User: What is the target?

Reply: It is acetolactate synthase from Edaphobacter, possibly a single domain of it. The site is mostly a face of beta strands, with neighboring loops.

User: Here is the target sequence: MVWTYRITAVARPRLVMRLAQVYDQHLLEIDRMSIVRERDVTAVRIEVQCDEYLAHRIHAKLYRLTDIAHVELSNAQEGIVSEGDIPSPNAPSQFDPMTPQP

And the starting binder, a nanobody: QVQLVESGGGLVQAGGSLRLSCAVSGRTFSTYAMGWFRQAPGKEREFVAGIKASDGSTYVADSAKGRFTISRDNAKNSVYLQMDSLKPEDTALYYCAANRGLLLIFLRYPMFIDYWGQGTQVTVSS

A model of the two together, with the target as the first chain:
């Protein structure tokens, strides 16, 4: 089953490697990864194939990472399955670069 | 699978108006953020406007701000782009785009888009 993660984070050195490590620790290969870095924000889209249980475990682990502001999990065939709140105290409250930052 | 079909393109004189429509197949339309992109010959596809699924908030690119309005009708599974005060520089193939992301950053760049329409041509003559 194909799962898509949409992640925003504070732009920090090695953030992309830290994200990839989460999948590697679960023996998952990333099928597709798209990255945009603007100012102090990094936005990432990741696709993997795994069962639903593992997909939610990965989502929960990503949600708790330092510098992560938003994590959304969806299944391309079945719609949006899980949405993450903004959990990190170090991240701005909103990581939408089209919205003015204070 | 989601399918997007644009309509409403055509030839119009500068200063004129057009309304683009995008019909979206499937029962989950209300869960998609929707957007419009455009591509002129020899140029990259660029963001024009987006509308979120969650609260219906909208965002318009600086080049179209004050002239273009995006809206959605969940009952008709459709999204619209009202284009007023058209300029020759607005001439392009206009694409409907659909995405599951809650944040507009995932609508802003083509590499993040889940589904594309076929495009509808808008030509603005001077």
């Amino acid at each position: 089953m194909v799962w898509t993660y949409r992640i925003t984070a504070v732009a920090r050195p090695r953030l992309v490697m830290r994200l990839a490590q989460v999948y590697d620790q679960h023996l998952l290969e990333i099928d597709r990864m798209s990255i945009v870095r603007e100012r102090d924000v990094t936005a990432v889209r990741i696709e993997v194939q795994c069962d639903e249980y593992l997909a939610h475990r990965i989502h929960a682990k990503l949600y708790r990472l330092t510098d992560i502001a938003h994590v959304e999990l969806s299944n391309a065939q079945e719609g949006i399955v899980s949405e993450g709140d903004i959990p990190s105290p170090n991240a701005p409250s909103q990581f939408d670069p089209m919205t003015p930052q204070p | 699978q989601v399918q997007l079909v644009e309509s409403g393109g055509g030839l119009v004189q500068a200063g004129g108006s057009l309304r683009l429509s995008c019909a979206v197949s499937g029962r989950t339309f209300s869960t998609y953020a929707m957007g419009w992109f455009r591509q002129a010959p020899g140029k990259e596809r660029e963001f024009v406007a987006g509308i979120k699924a969650s609260d219906g908030s909208t965002y318009v690119a600086d080049s179209a701000k004050g002239r273009f309005t995006i809206s959605r009708d969940n009952a008709k599974n459709s999204v619209y782009l009202q284009m007023d005060s058209l300029k020759p520089e607005d001439t392009a193939l206009y694409y409907c785009a659909a995405n599951r992301g809650l944040l507009l950053i995932f609508l802003r760049y083509p590499m993040f888009i889940d589904y594309w329409g076929q495009g509808t041509q808008v030509t603005v003559s001077s």

How should I read the results?

Reply: Structures and effects on binding all come from computation, not experiment. Numbering runs sequentially along each chain, not by an antibody scheme. Each round changes the binder and compares it with the parent, the best design so far.

User: What does T to V at position 31 do?

Reply: Predicted binding is essentially unchanged. In CDR1, T31 only grazes target I80 and valine makes no lasting contact, so little seems to rest on this position. The parent stays.

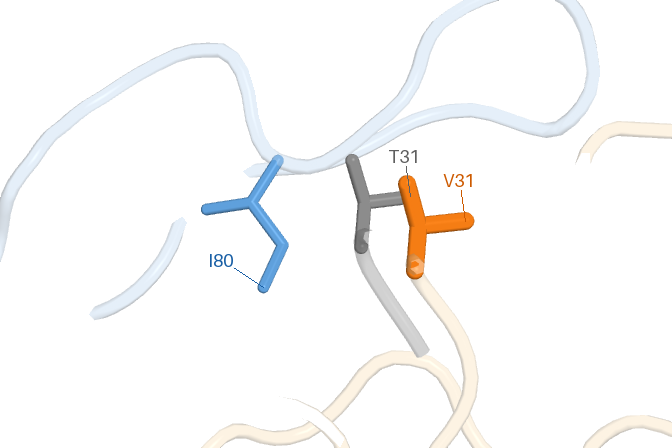
T to V at position 31 near target I80, with the old side chain gray, the new one orange and target residues blue. In every panel, a dashed line is a polar contact in that particular model; some don't hold up in repeat predictions, and the text doesn't count them.

User: And L to K at position 104?

Reply: It is predicted to be severely damaging. In CDR3, L104 rests against target M98 and hydrogen-bonds to target D96 through its backbone. Lysine yields no reliable pose, perhaps because its charge suits the methionine poorly, and is dropped.

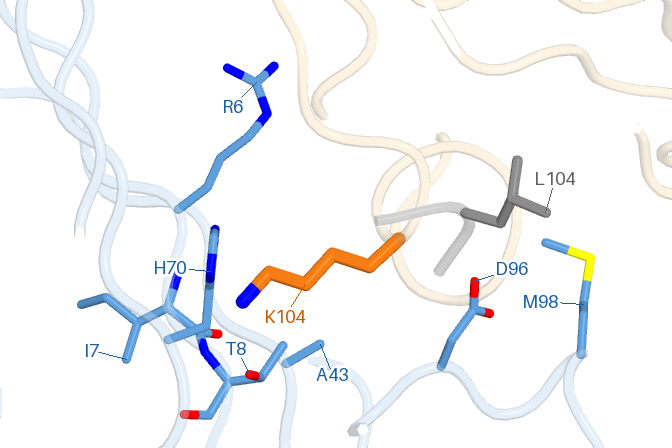
L to K at position 104, overlaid on the parent's pose, with target H70, D96 and M98.

User: How about N to H at position 99, L to R at 104 and M to V at 111?

Reply: The set is expected to reduce affinity greatly. In the parent, N99 hydrogen-bonds to target R6 and M111 lies against target S34 and V36. The variant cannot be placed with confidence and is discarded. Charge at 104 is again a suspect, though not isolated here.

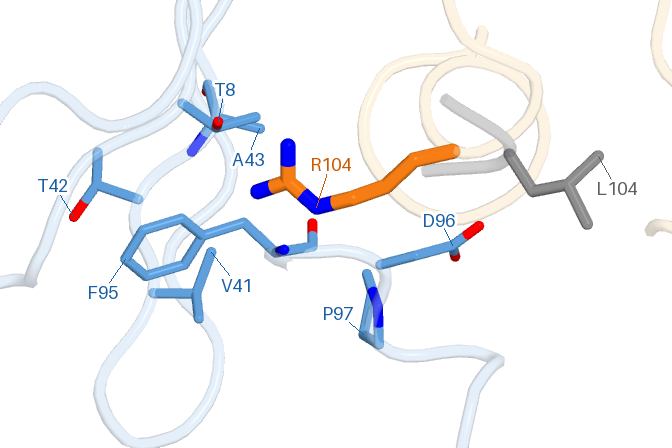
L to R at position 104, overlaid on the parent's pose, with target F95, D96 and P97.

User: What about L to M at position 103, I to D at 105 and Y to W at 109?

Reply: Predicted binding is weaker, and the pose is different. Position 103 leaves target H70 for a backbone hydrogen bond to target E78. D105 trades nonpolar contact with target A43 and P97 for salt bridges to target R6 and R45. Position 109 moves from target V36 and E38 to the area around target T8 and E72. The new arrangement is not kept.

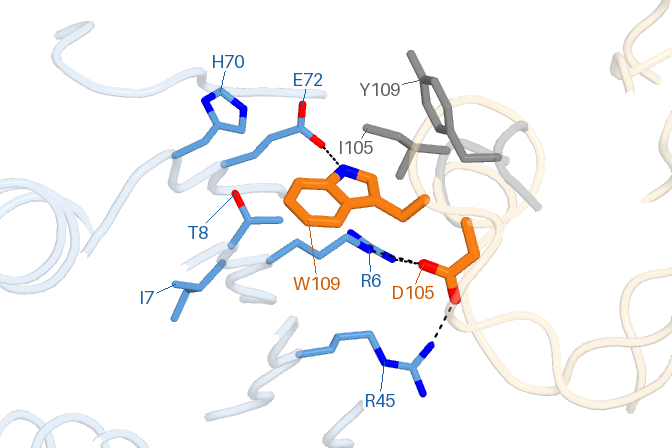
Y to W at position 109 and I to D at 105, with the parent overlaid on the new pose, near target R6, R45 and E72.

User: L to H at position 102?

Reply: Predicted binding is sharply reduced. L102 touches target E83 while its backbone hydrogen-bonds to target E72. Histidine gives no dependable pose, so leucine stays; its shape may help seat that backbone.

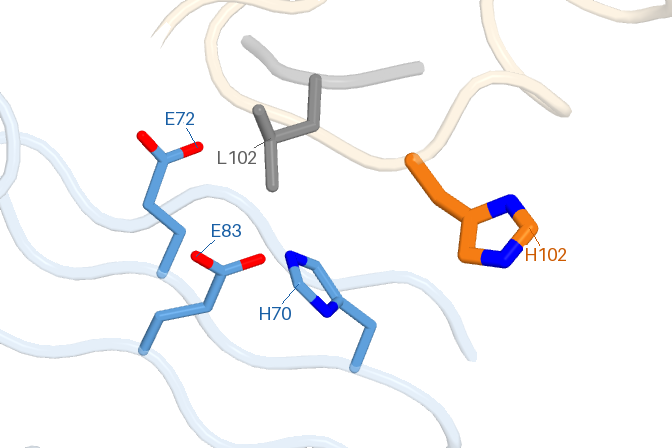
L to H at position 102, with target H70, E72 and E83.

User: What happens with L to T at position 104?

Reply: This is predicted to be strongly deleterious, with no credible pose, so the parent stands. Threonine is uncharged but short and polar, and may cover target M98 less well than leucine.

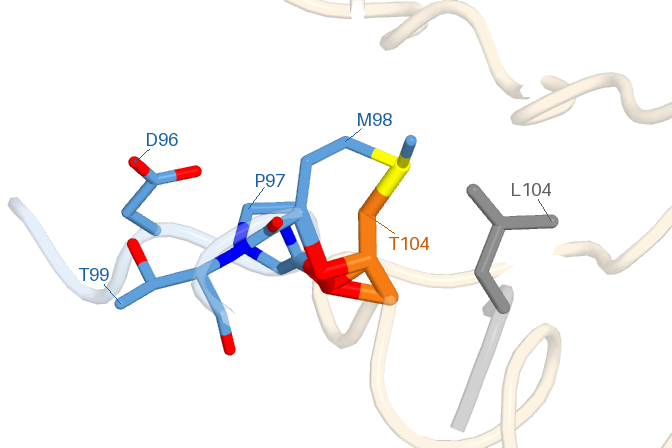
L to T at position 104, with target D96, P97 and M98.

User: And L to Y at position 104, F to P at 106 and F to W at 112?

Reply: Predicted binding is far weaker. The parent's F106 sits on target R6, I7, T8 and A43, and its F112 on target S34, V36, A43 and R45. Proline removes one ring and tryptophan enlarges the other, but without a trustworthy pose the blame cannot be divided. None is retained.

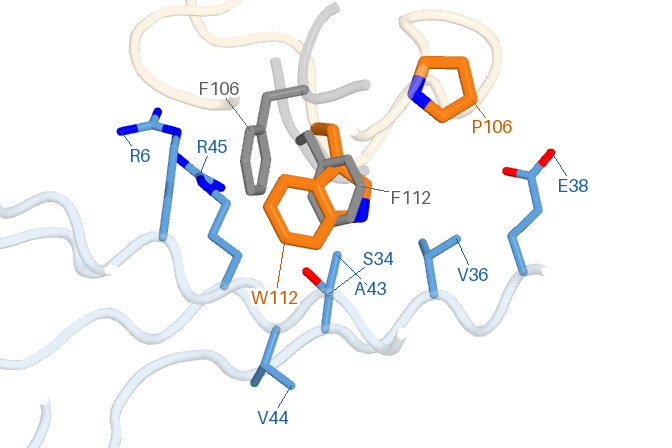
F to W at position 112 and F to P at 106, with target R6, V36, A43 and R45.

User: What does I to Y at position 105 give?

Reply: It is expected to reduce affinity substantially. Tyrosine keeps isoleucine's contacts with target A43 and P97, reaches target V41 and hydrogen-bonds to target E38. However, the pose shifts and binder L102 loses target E83, suggesting the ring is too bulky. Isoleucine stays.

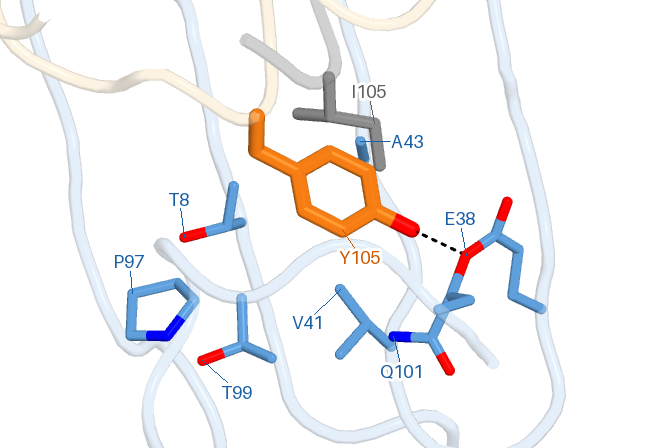
I to Y at position 105, with target E38, V41, A43 and P97.

User: Y to N at position 59?

Reply: This is predicted to be beneficial. In CDR2, Y59 merely brushes target T99, whereas asparagine lies against target M98 and hydrogen-bonds to its backbone. Binder K52 also gains a salt bridge to target D96 and a hydrogen bond to target T99. The smaller amide may let this stretch approach more closely. The variant becomes the parent.

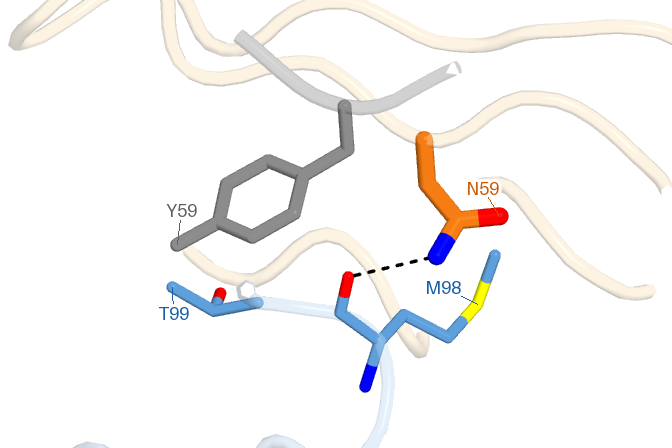
Y to N at position 59, with target M98 and T99.

User: What about N to D at position 99, L to F at 104 and Y to H at 109?

Reply: Predicted binding is improved. N99 touched target R6; D99 forms salt bridges with target R6 and R45, a natural charge match. F104 preserves leucine's contacts, and H109 keeps the hydrogen bond to target E38. Binder R108 gains a salt bridge to that glutamate, while binder K52 loses target T99. No single change can claim the gain, and all three carry forward.

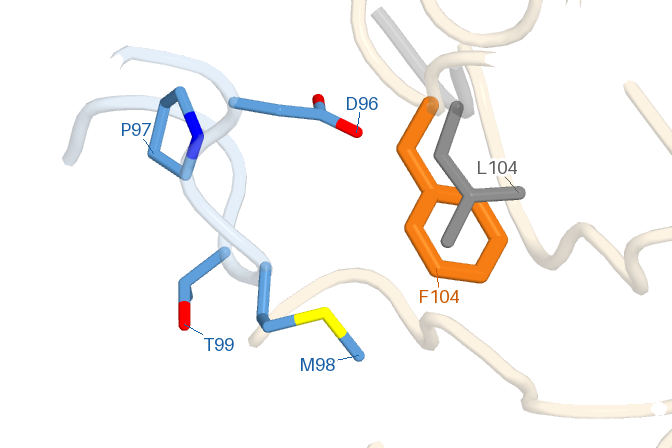
L to F at position 104, with target D96, P97 and M98.

User: How do D to G at position 55, M to F at 111 and F to L at 112 fare?

Reply: Together they are expected to reduce affinity. Position 55 has no stable contact either way. F111 loses target V36 and only skims target S34, while L112 keeps those residues but loses target A43 and R45. Thinner coverage of the strands plausibly explains the drop, and the parent remains.

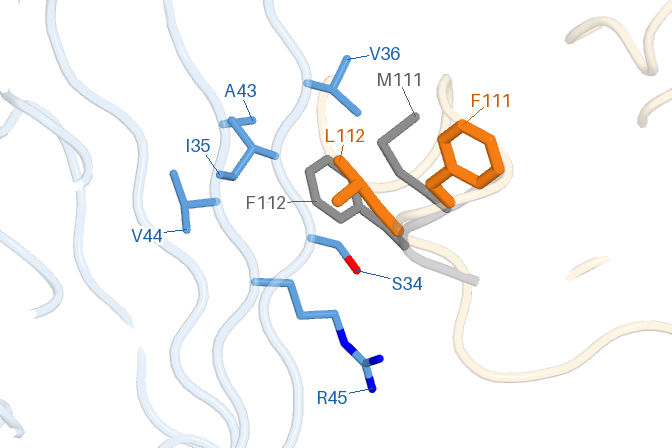
F to L at position 112 and M to F at 111, with target S34, V36, A43 and R45.

User: R to K at position 100?

Reply: It is predicted to be neutral. Arginine hydrogen-bonds to the backbone of target N75 and A76 and touches target G79. Lysine bonds to the backbone of target N75 and E78 instead, apparently an even trade. Arginine stays.

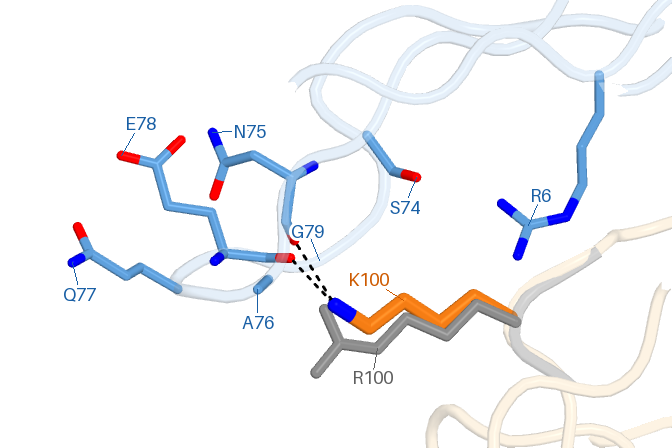
R to K at position 100, with target N75, A76, E78 and G79.

User: And K to Y at position 52, N to L at 59 and R to V at 108?

Reply: The combination is predicted to be highly damaging. Y52 loses the salt bridge to target D96, L59 the hydrogen bond to target M98, and V108 the salt bridge to target E38. These side chains cannot reproduce that polar chemistry, and the pose shifts. All are dropped.

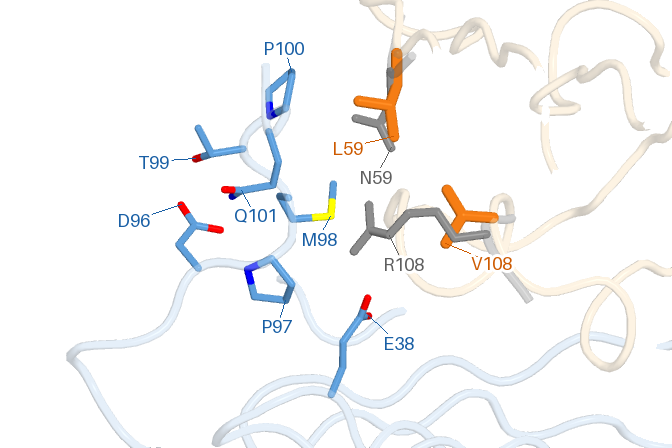
R to V at position 108 and N to L at 59, with target E38, P97 and M98.

User: What of N to W at position 59, G to Q at 101 and H to W at 109?

Reply: Predicted binding is much weaker, so the parent stands. W59 exchanges target M98 for target P100, while Q101 and W109 keep their predecessors' contacts. Binder K52 loses target D96, and binder L102 loses its backbone bond to target E72. The added bulk may displace the loops.

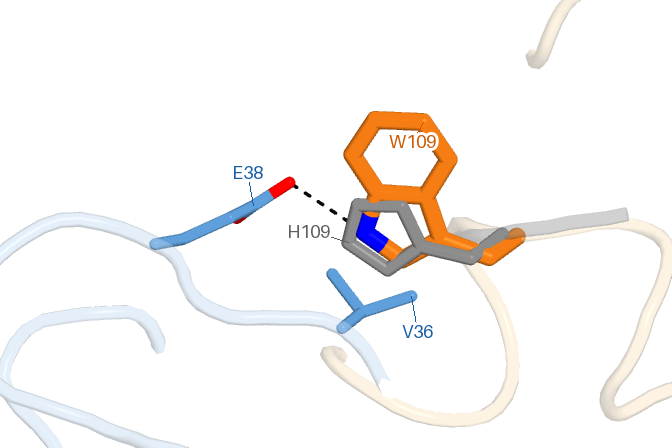
H to W at position 109, with target V36 and E38.

User: N to M at position 59, F to Q at 106 and I to E at 113?

Reply: These are predicted to be severely deleterious, and none is kept. No convincing pose emerges. I113 hardly meets target R45, so losing the N59 amide or the F106 ring seems a likelier cause, though neither is isolated.

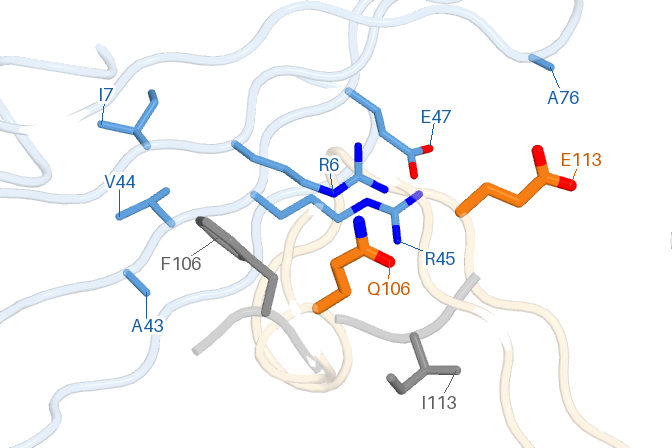
F to Q at position 106 and I to E at 113, overlaid on the parent's pose, with target R6, A43 and R45.

User: How about R to Q at position 100, L to Y at 102 and I to L at 105?

Reply: Predicted binding is greatly reduced. Q100 loses the hydrogen bonds to target N75 and A76. Y102 keeps its backbone bond to target E72 but no longer rests against it, and L105 matches isoleucine's contacts. Binder K52 loses its salt bridge. These differences do not fully explain so large a fall. The parent is unchanged.

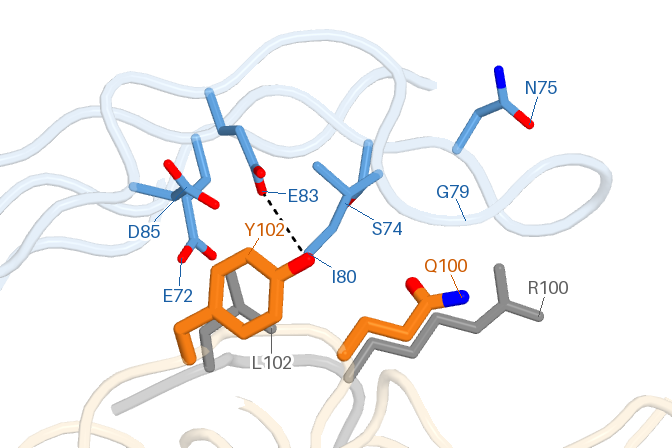
R to Q at position 100 and L to Y at 102, with target E72, N75, I80 and E83.

User: And K to E at position 52, L to A at 102 and F to M at 106?

Reply: Affinity is expected to be reduced steeply, with no reliable pose, and the set is discarded. Glutamate could repel target D96, lysine's former partner, while alanine and methionine probably cover less of the target than L102 and F106.

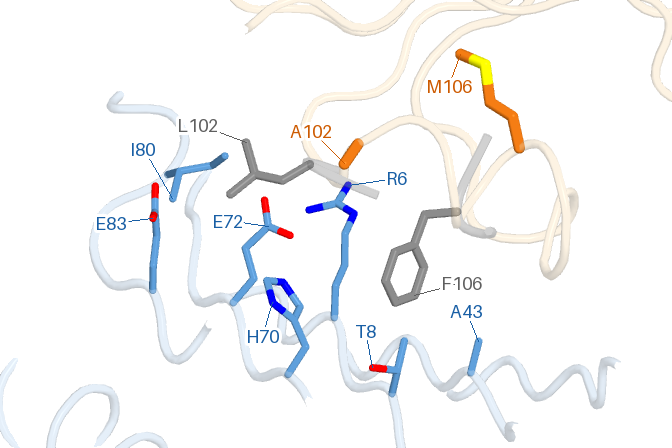
F to M at position 106 and L to A at 102, overlaid on the parent's pose, with target R6, T8, E72 and I80.

User: What about R to L at position 100, G to A at 101 and M to Q at 111?

Reply: The set is predicted to be advantageous. L100 gives up the bonds to target N75 and A76 but keeps target G79 and gains a backbone hydrogen bond to target R6. A101, like glycine, makes only glancing contact. Q111 stays on target S34 and V36 and adds a backbone bond to the serine. These gains may outweigh losing binder K52's salt bridge and binder F112's backbone bond to target R45. All three enter the parent, with credit shared.

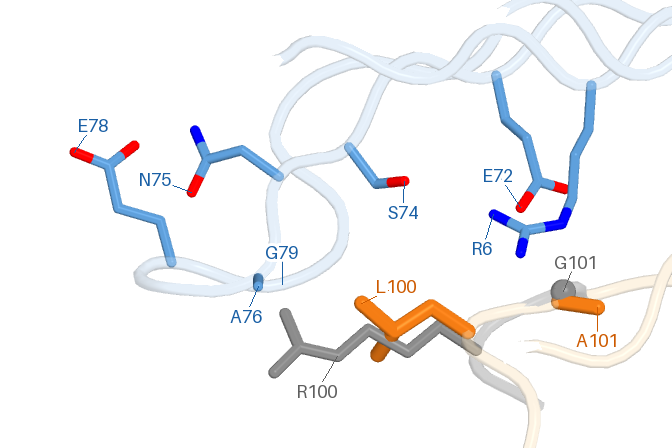
R to L at position 100 and G to A at 101, with target R6, E72 and G79.

User: Y to N at position 32, L to Y at 103 and R to K at 108?

Reply: Predicted binding is considerably weaker, and the parent stays. N32 loses a faint contact with target A76. Y103 keeps target H70 and adds a hydrogen bond to target D85, but K108, despite its charge, loses the salt bridge to target E38. Binder L100 loses its bond to target R6, and binder D114 ends up near the like-charged target E47. Any of these could contribute.

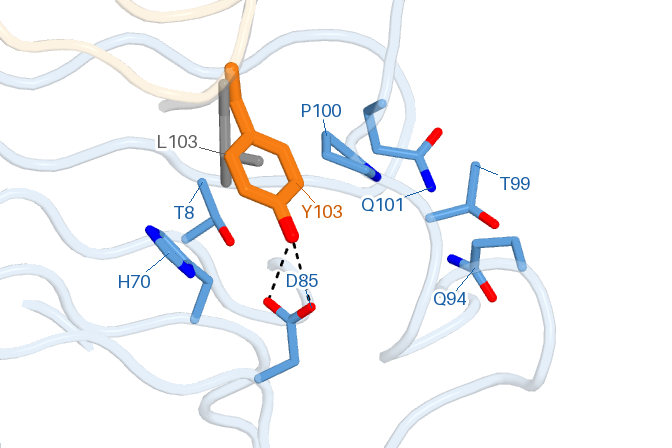
L to Y at position 103, with target H70, D85 and P100.

User: Which design is best overall?

Reply: The one carrying N59, D99, L100, A101, F104, H109 and Q111. Its modelled interface is confident, and its predicted binding is far stronger than the start's.

Its sequence is: QVQLVESGGGLVQAGGSLRLSCAVSGRTFSTYAMGWFRQAPGKEREFVAGIKASDGSTNVADSAKGRFTISRDNAKNSVYLQMDSLKPEDTALYYCAADLALLFIFLRHPQFIDYWGQGTQVTVSS

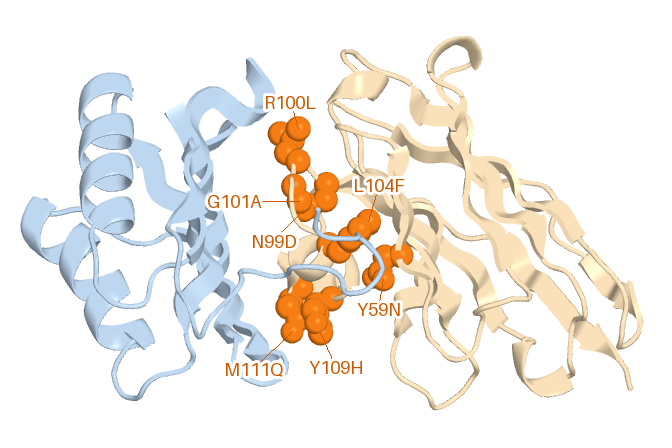
The whole final complex, target pale blue and binder pale orange, with side chains that differ from the start as orange spheres.

User: What does this target want from a binder?

Reply: The predictions favor a CDR3 that covers the strands with nonpolar side chains and complements their charges. Binder F106 and F112 cover the area around target A43, joined by the compact I105, while binder L102 and L103 lie against target H70. Acidic binder D99 and D114 pair with target R6, and D114 also with target R45. Binder R108 and H109 engage target E38. Backbone hydrogen bonds from binder L100, L102 and Q111 reach target R6, E72 and S34.

The predictions also favor asparagine at binder position 59 and leucine or phenylalanine at 104, although neither position is among the final model's main contacts. Single changes argue against lysine or threonine at binder position 104, histidine at 102 and tyrosine at 105. Replacing binder F106, R108 or F112 also looks risky, though that evidence comes only from combined changes.